Researcher: The target is a LuxR family transcriptional regulator from Lactobacillaceae, possibly just one domain: MDADTSRKQVTKEELMNPKRKQELLDQYAKIEIDYGVIQLKNKANGKIYIAAVPNLKNRWSFYQQNLNNGSFPNPDLLADWRKYGAENFEFSELYRKDATDVLNMRYTLKELKKEWLTKLQPFGDHGYNQPMKEL

The starting design is an 80-residue minibinder: QSFDFYFNQPMSKEELYEQFMGPGDPGTILMAVLQMPPKKRKQALKFLAENGVISQKSYDKGTEEAIDELFLLFDKKLKQ

Computed backbone of the complex, before any changes:
């Protein structure tokens, strides 16, 4: 039922030109982006949080903003952020690599996160992560 | 149990947040959505609309309209 062709003339807003979309994709390919792994460490209790992210730019600011405003979806991390304060958390970049030749970032990040979660075991009393579900 | 099976698993709220709410980089967000299998894009776009990255109006119109808004945001960012 969607894509009623009669409605295109009356109510549907114009989609961006496909040629312009391709130009934007070509421009994105020229942007230098680093992906990697970050660690947040609660210095008060030693617990760590590990994330694999597609762009390392401004990640410390991201965590500060989202934990301060309460919107980050990790309840245990959020609770400890509020309890111990931001000054008790240490941010580190554990891994950084240029994204230029990555064919599929989601797959790359899932494998990378699995590697670091296995290495560091940031679960239970040791951290804020949950084991990745293996199906 | 192939990498295709693993790759097709649902994204957790945490994964969605880390990949799509990062430094506010429209290009990275757009590419993350486009690299998802088409069946999974709606989950990511719904998340982005719920968090104000794209408008609810664009999301309600459909997947193409929501992705088009991400293209427009990236285009706008490049012009700054």
């Amino acid at each position: 039922m969607d894509a009623d062709t009669s409605r295109k003339q009356v109510t549907k807003e114009e989609l961006m030109n496909p040629k312009r979309k391709q130009e934007l994709l070509d421009q994105y390919a020229k942007i230098e982006i680093d992906y990697g792994v970050i660690q947040l460490k609660n210095k008060a209790n030693g617990k760590i949080y590990i994330a694999a992210v597609p762009n390392l730019k401004n990640r410390w600011s991201f965590y500060q903003q989202n934990l301060n405003n309460g919107s980050f979806p990790n309840p245990d991390l959020l609770a400890d952020w509020r309890k111990y304060g931001a000054e008790n958390f240490e941010f580190s970049e554990l891994y950084r690599k240029d994204a230029t030749d990555v064919l599929n970032m989601r797959y790359t990040l899932k494998e990378l996160k699995k590697e670091w979660l296995t290495k560091l075991q940031p679960f239970g009393d040791h951290g804020y992560n949950q084991p990745m579900k293996e199906l | 149990q192939s990498f295709d099976f693993y790759f097709n698993q649902p994204m957790s709220k945490e994964e969605l947040y880390e990949q799509f709410m990062g430094p506010g980089d429209p290009g990275t967000i757009l590419m993350a959505v486009l690299q998802m299998p088409p069946k999974k894009r709606k989950q990511a776009l719904k998340f982005l609309a719920e968090n104000g990255v794209i408008s609810q109006k664009s999301y309600d119109k459909g997947t193409e309209e929501a992705i088009d808004e991400l293209f427009l945001l990236f285009d706008k960012k490049l012009k700054q």

How does it sit?

Modeller: All structures and binding effects here are computed, with nothing measured. Binder helix 1 lies near target N104, Y107 and L135. Helix 2 sets Y17 and E18 among the target's aromatic residues, including F62, Y63 and F72. Helix 3 meets target Y28 and P54, while helix 6 lays F71 and F74 along the target helix carrying L24.

Researcher: The first round swaps binder F71→P. Any binding penalty?

Modeller: Yes, a large predicted penalty. F71 rests against target M16, K21, L24 and L25, whereas the proline variant cannot be placed reliably. Proline removes the ring and probably disrupts helix 6 too.

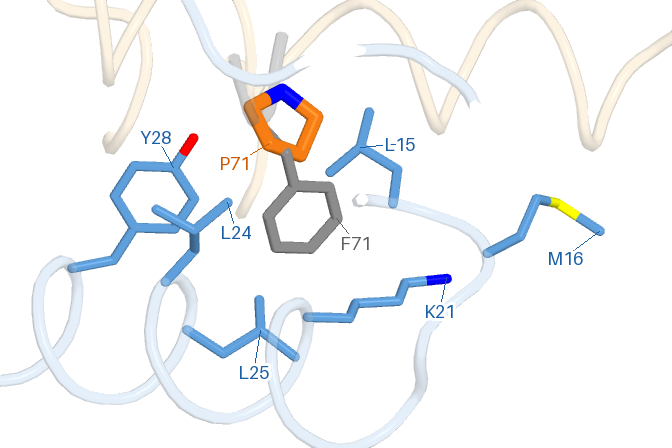
F71→P near target M16, K21, L24 and L25, with the old side chain gray, the new one orange and target residues blue. Dashes in these pictures mark polar contacts in a single prediction; a bond that most other predictions lack is treated as absent in the text.

Researcher: Tighter or looser binding after F71→E?

Modeller: Much looser, by prediction, again without a dependable pose. Glutamate suits helices, so the likely trouble is a charge replacing the ring on a mostly oily patch.

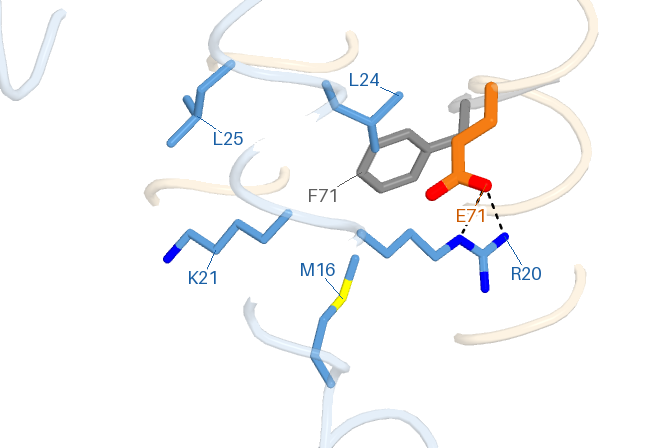
F71→E beside target M16, R20, K21, L24 and L25.

Researcher: With F3→I, does the binder become less sticky?

Modeller: No, it is predicted to be about equally sticky. Isoleucine leans on target Y107 as phenylalanine does, suggesting this helix 1 contact needs no ring. The start remains the running best.

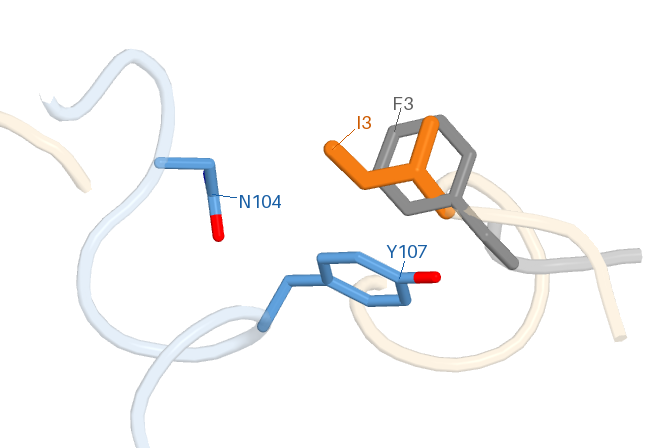
F3→I with target N104 and Y107.

Researcher: Any penalty from Q9→F/D25→N/D68→S/F74→Y?

Modeller: Yes, a penalty is predicted. Binder S68 loses aspartate's salt bridge to target K21 and hydrogen bond to the M16 backbone. Binder F9 loses the backbone hydrogen bond to target R106, and binder Y74 makes no lasting contact. Loop position 25 stays peripheral. Several losses could contribute, and this round cannot separate them.

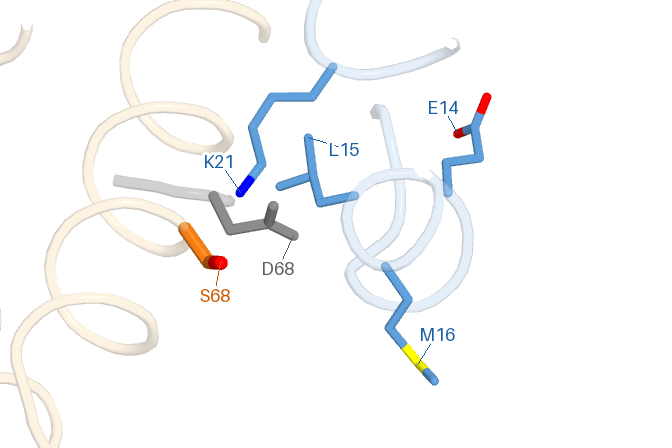
D68→S near target E14, L15, M16 and K21.

Researcher: Tighter or looser after Y17→R?

Modeller: Looser in the model. Tyrosine nestles among target F62, N66, S71, F72 and P73, hydrogen-bonding to N66 and the S71 backbone. Arginine retains only P73, and neighbouring binder E18 loses its bonds to target R59 and Y63. A flexible, charged chain probably fills this aromatic site poorly.

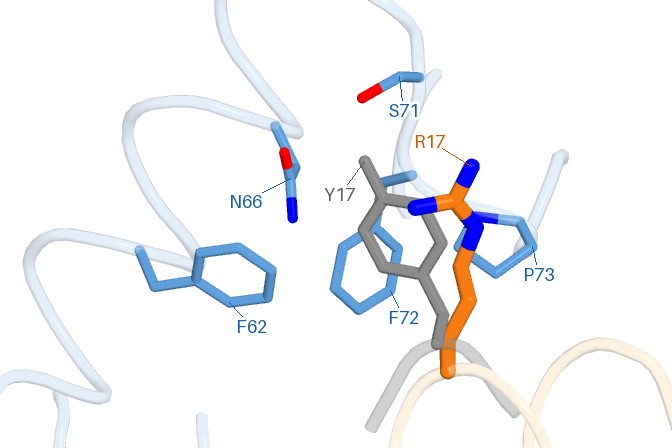
Y17→R among target F62, N66, S71, F72 and P73.

Researcher: Does F5→Y make the binder less sticky?

Modeller: No, predicted binding is about the same. This helix 1 residue exchanges contact with target L135 for packing and a hydrogen bond with target E134, apparently an even trade.

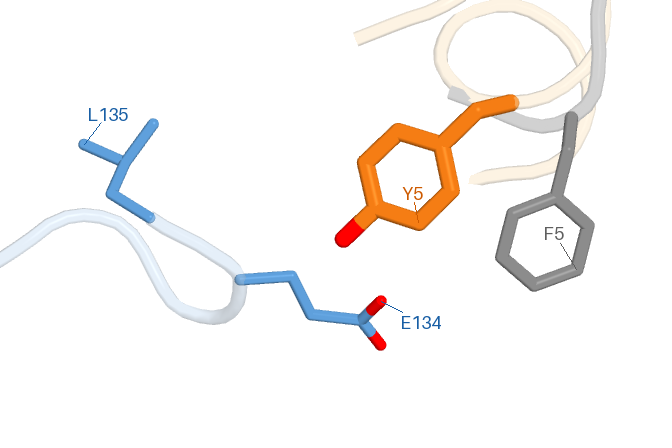
F5→Y beside target E134 and L135.

Researcher: Any penalty from G22→W/M31→F/L34→F/F71→V?

Modeller: Yes, a large computed penalty, and the pose moves. Binder W22 and F34 reach target F62 and L25 respectively, but position 31 loses target Y28. Binder V71 touches target L15 instead of the patch the ring covers. Losing F71 is a plausible cause, though the other swaps may share the blame.

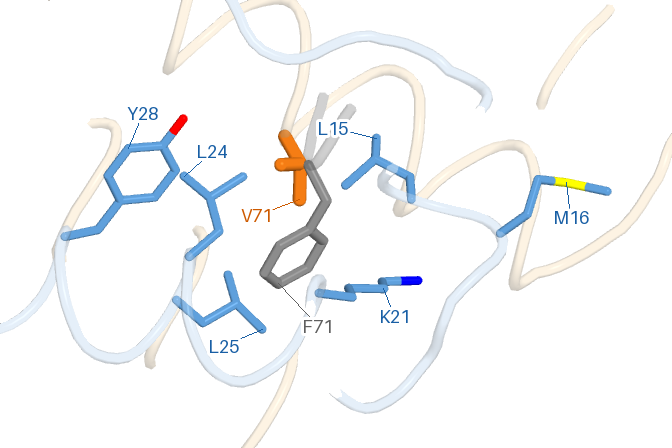
F71→V with target L15, M16, K21, L24 and L25.

Researcher: Tighter or looser with F74→Y alone?

Modeller: Neither, really, by prediction. Tyrosine keeps target L24 and Y28, gives up I31, and hydrogen-bonds to the Y28 backbone. This swap by itself therefore doesn't account for the penalty in the earlier group containing it.

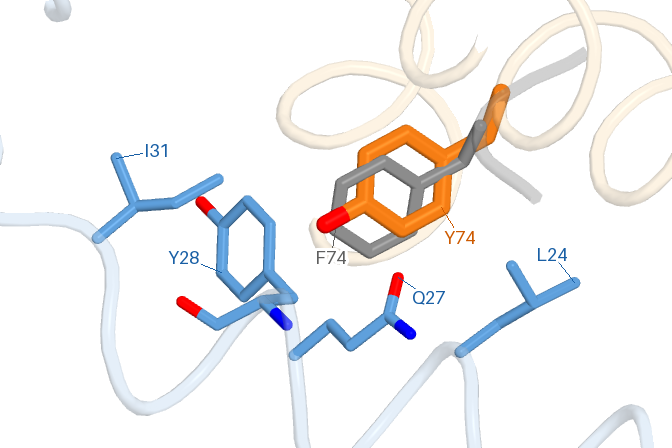
F74→Y near target L24, Q27, Y28 and I31.

Researcher: Is the T28→V variant less sticky?

Modeller: No, about equally sticky in the model. On binder helix 3, threonine touches target P54 and hydrogen-bonds to N55. Valine cannot make that bond but lies against target I33, P54 and N55, which may compensate. The start is still the running best.

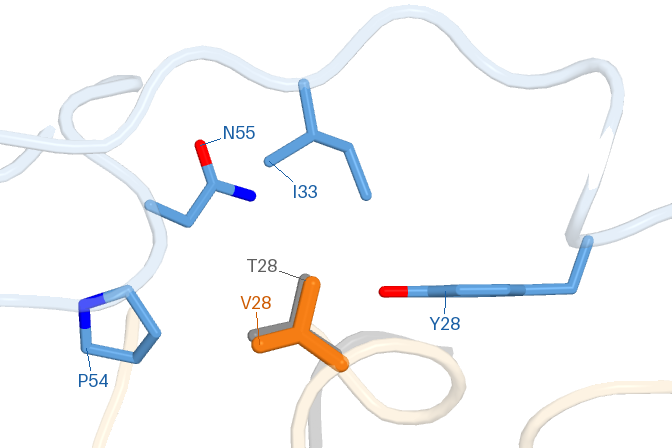
Binder T28→V with target Y28, I33, P54 and N55.

Researcher: Any binding penalty from A32→L?

Modeller: None; it's a predicted bonus. Alanine has no consistent target contact, while leucine reaches from helix 3 to target P54 and M105. The longer nonpolar chain probably fills unused space, although contacts also shift elsewhere, with binder E18 moving its salt bridge from target R59 to K113. This becomes the running best.

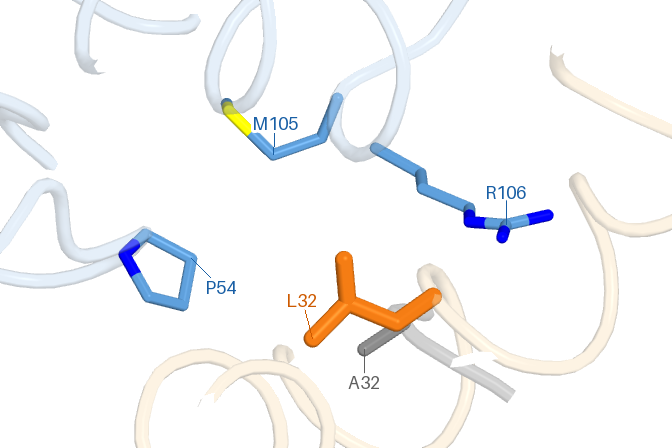
A32→L beside target P54, M105 and R106.

Researcher: On that background, tighter or looser after Y6→F/F7→Y/Q9→L/Y17→F?

Modeller: Neither, as modelled, so these aren't kept. Binder F17 loses the hydrogen bond to target N66 but stays against F62, F72 and P73, hinting that the ring matters more than its hydroxyl. Binder F6 loses packing on target Y107, K110 and E111. Binder Y7 hydrogen-bonds to target N104, and binder L9 trades target R106 for K110. Gains may be masking losses.

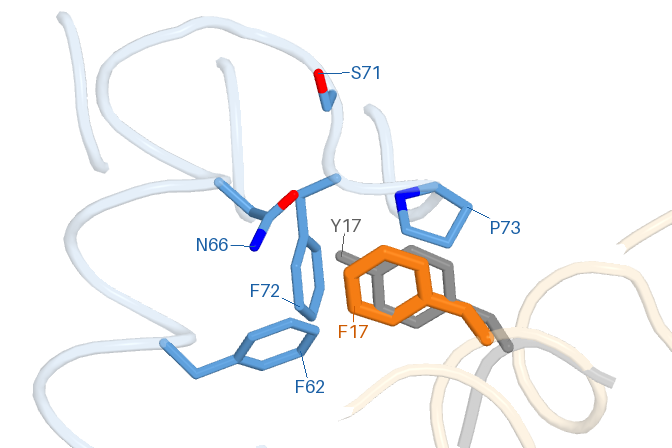
Y17→F among target F62, N66, S71, F72 and P73.

Researcher: With E64→Y, does the binder become less sticky?

Modeller: No, it is predicted to become stickier, and Y64 joins L32 in the running best. Either side chain on helix 6 only grazes target L15. Elsewhere, binder T28 gains a hydrogen bond to target Y28 while other polar contacts disappear. The contacts don't clearly explain the gain.

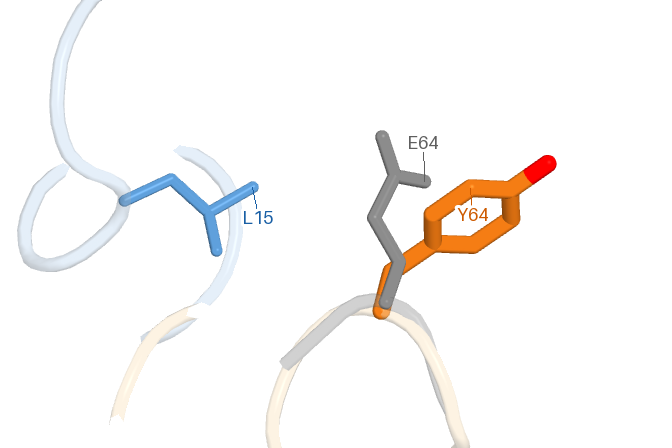
E64→Y near target L15.

Researcher: Any penalty from Q19→Y?

Modeller: None predicted, and no bonus either. On helix 2, glutamine already touches target R106 and L109. Tyrosine adds target M105 and a hydrogen bond to the R106 backbone, but binder E18 loses target K113 amid other rearrangements. These may cancel, and the swap isn't kept.

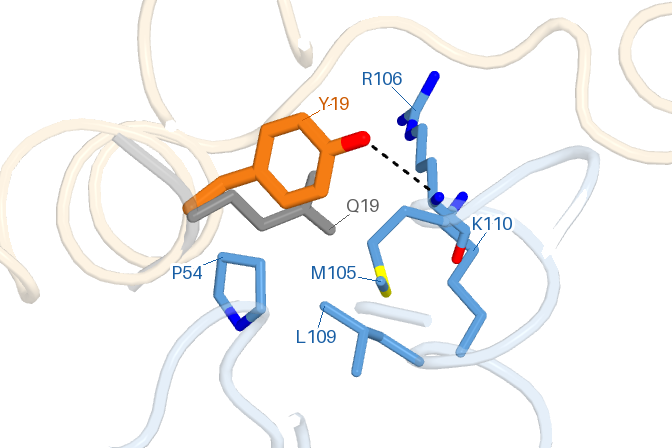
Q19→Y with target M105, R106 and L109.

Researcher: Tighter or looser after F71→L?

Modeller: Far looser, by prediction. Leucine merely brushes target K21, where phenylalanine spans M16, K21, L24 and L25. Being hydrophobic and helix-friendly seems insufficient here; the ring's reach and flat shape probably matter.

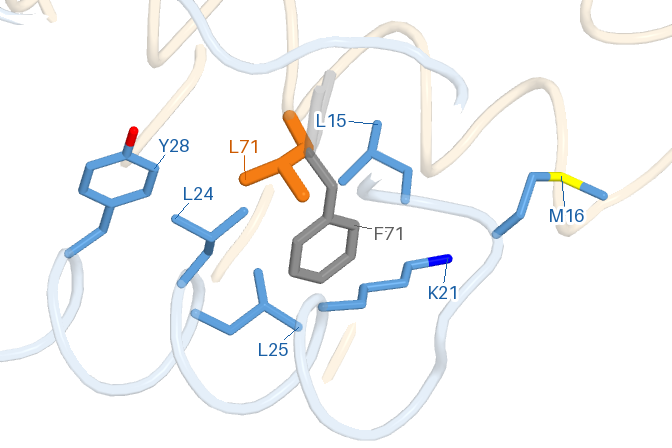
F71→L beside target M16, K21, L24 and L25.

Researcher: Is Q9→V/P23→W/M31→S/F71→Y less sticky?

Modeller: Yes, much less sticky in the model, with a shifted pose. Binder Y71 keeps target K21 and L25 but loses M16 and L24. Binder position 23 moves from target N58 and F62 to P54 and N55. Binder V9 loses the backbone bond to target R106, while binder S31 still meets target Y28. The added hydroxyl at 71 may suit the oily patch poorly, but its effect isn't isolated.

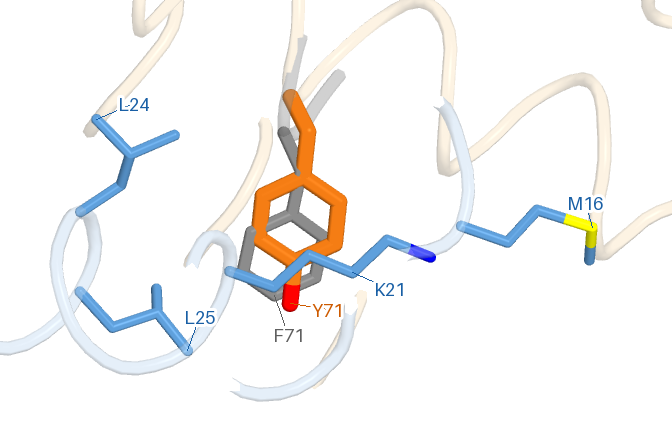
F71→Y with target M16, K21, L24 and L25.

Researcher: Any binding penalty from F7→M?

Modeller: None; the model gives it a bonus. Methionine preserves the contact with target N104 and the backbone hydrogen bond to R106, and also packs against R106. Its flexible chain may fit better along that arginine. M7 joins L32 and Y64 in the running best.

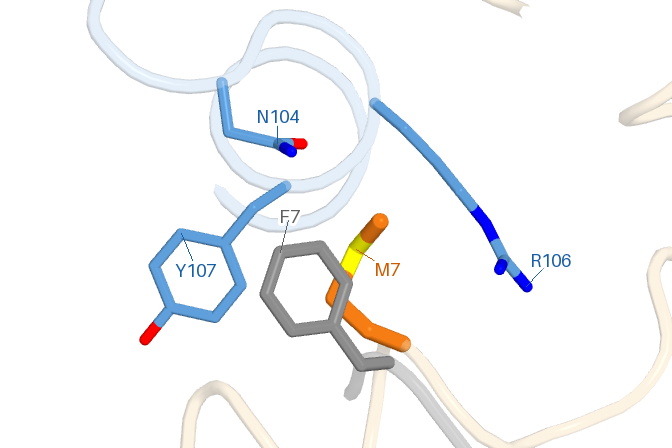
F7→M near target N104, R106 and Y107.

Researcher: Tighter or looser after M36→L/K40→T/Y64→E/L72→E?

Modeller: Tighter, by prediction, so all are kept, including the return to E64. Binder L36 and T40 just skim target R106, where their predecessors have no stable contact. Binder positions 64 and 72 still touch target L15 and M16 respectively. Extra negative charge on helix 6 might complement target R20 and K21, but the contacts offer no clear explanation, and no single swap earns the credit.

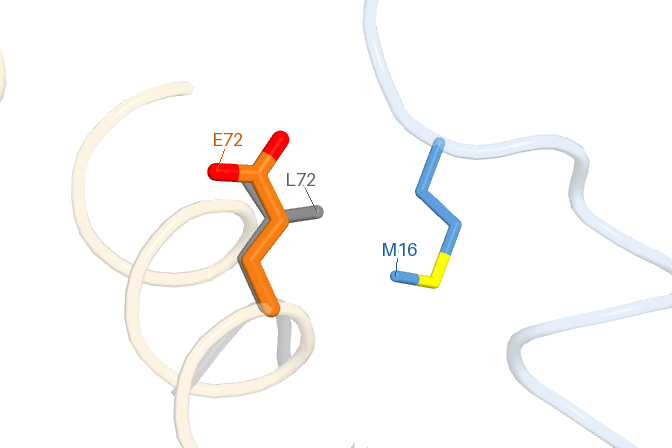
L72→E beside target M16.

Researcher: Which design ranks best overall?

Modeller: That one, with far better predicted binding than the start and a confidently modelled interface. It carries F7→M/A32→L/M36→L/K40→T/L72→E: QSFDFYMNQPMSKEELYEQFMGPGDPGTILMLVLQLPPKTRKQALKFLAENGVISQKSYDKGTEEAIDELFELFDKKLKQ

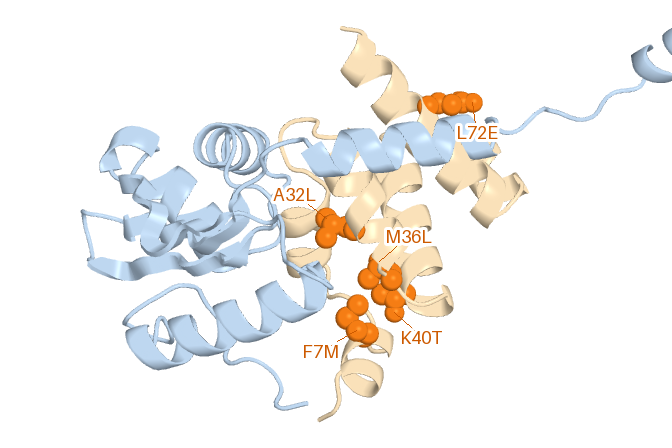
The whole final complex, with the target pale blue, the binder pale orange and side chains that differ from the start as orange spheres.

Researcher: So what does this target want from a binder?

Modeller: The predictions favor phenylalanine at binder position 71 above all, covering target M16, K21, L24 and L25. They also favor an aromatic ring at 17 near target P73, leucine at 32 reaching target P54 and M105, and methionine at 7 against target N104 and R106.

Acidic binder residues surround that packing in the final model: E14 bonds to target Y49 and N74, while E15, E18, D68 and D75 pair with target R106, R59, K21 and R20 respectively. None is swapped alone, so their individual worth is uncertain.

There is some freedom at binder positions 3, 5, 19, 28 and 74, where the single swaps keep contact and change predicted binding little, even when they add a hydrogen bond. The predictions argue against arginine at 17 and most strongly against replacing F71, whether with proline, charged glutamate or even hydrophobic leucine.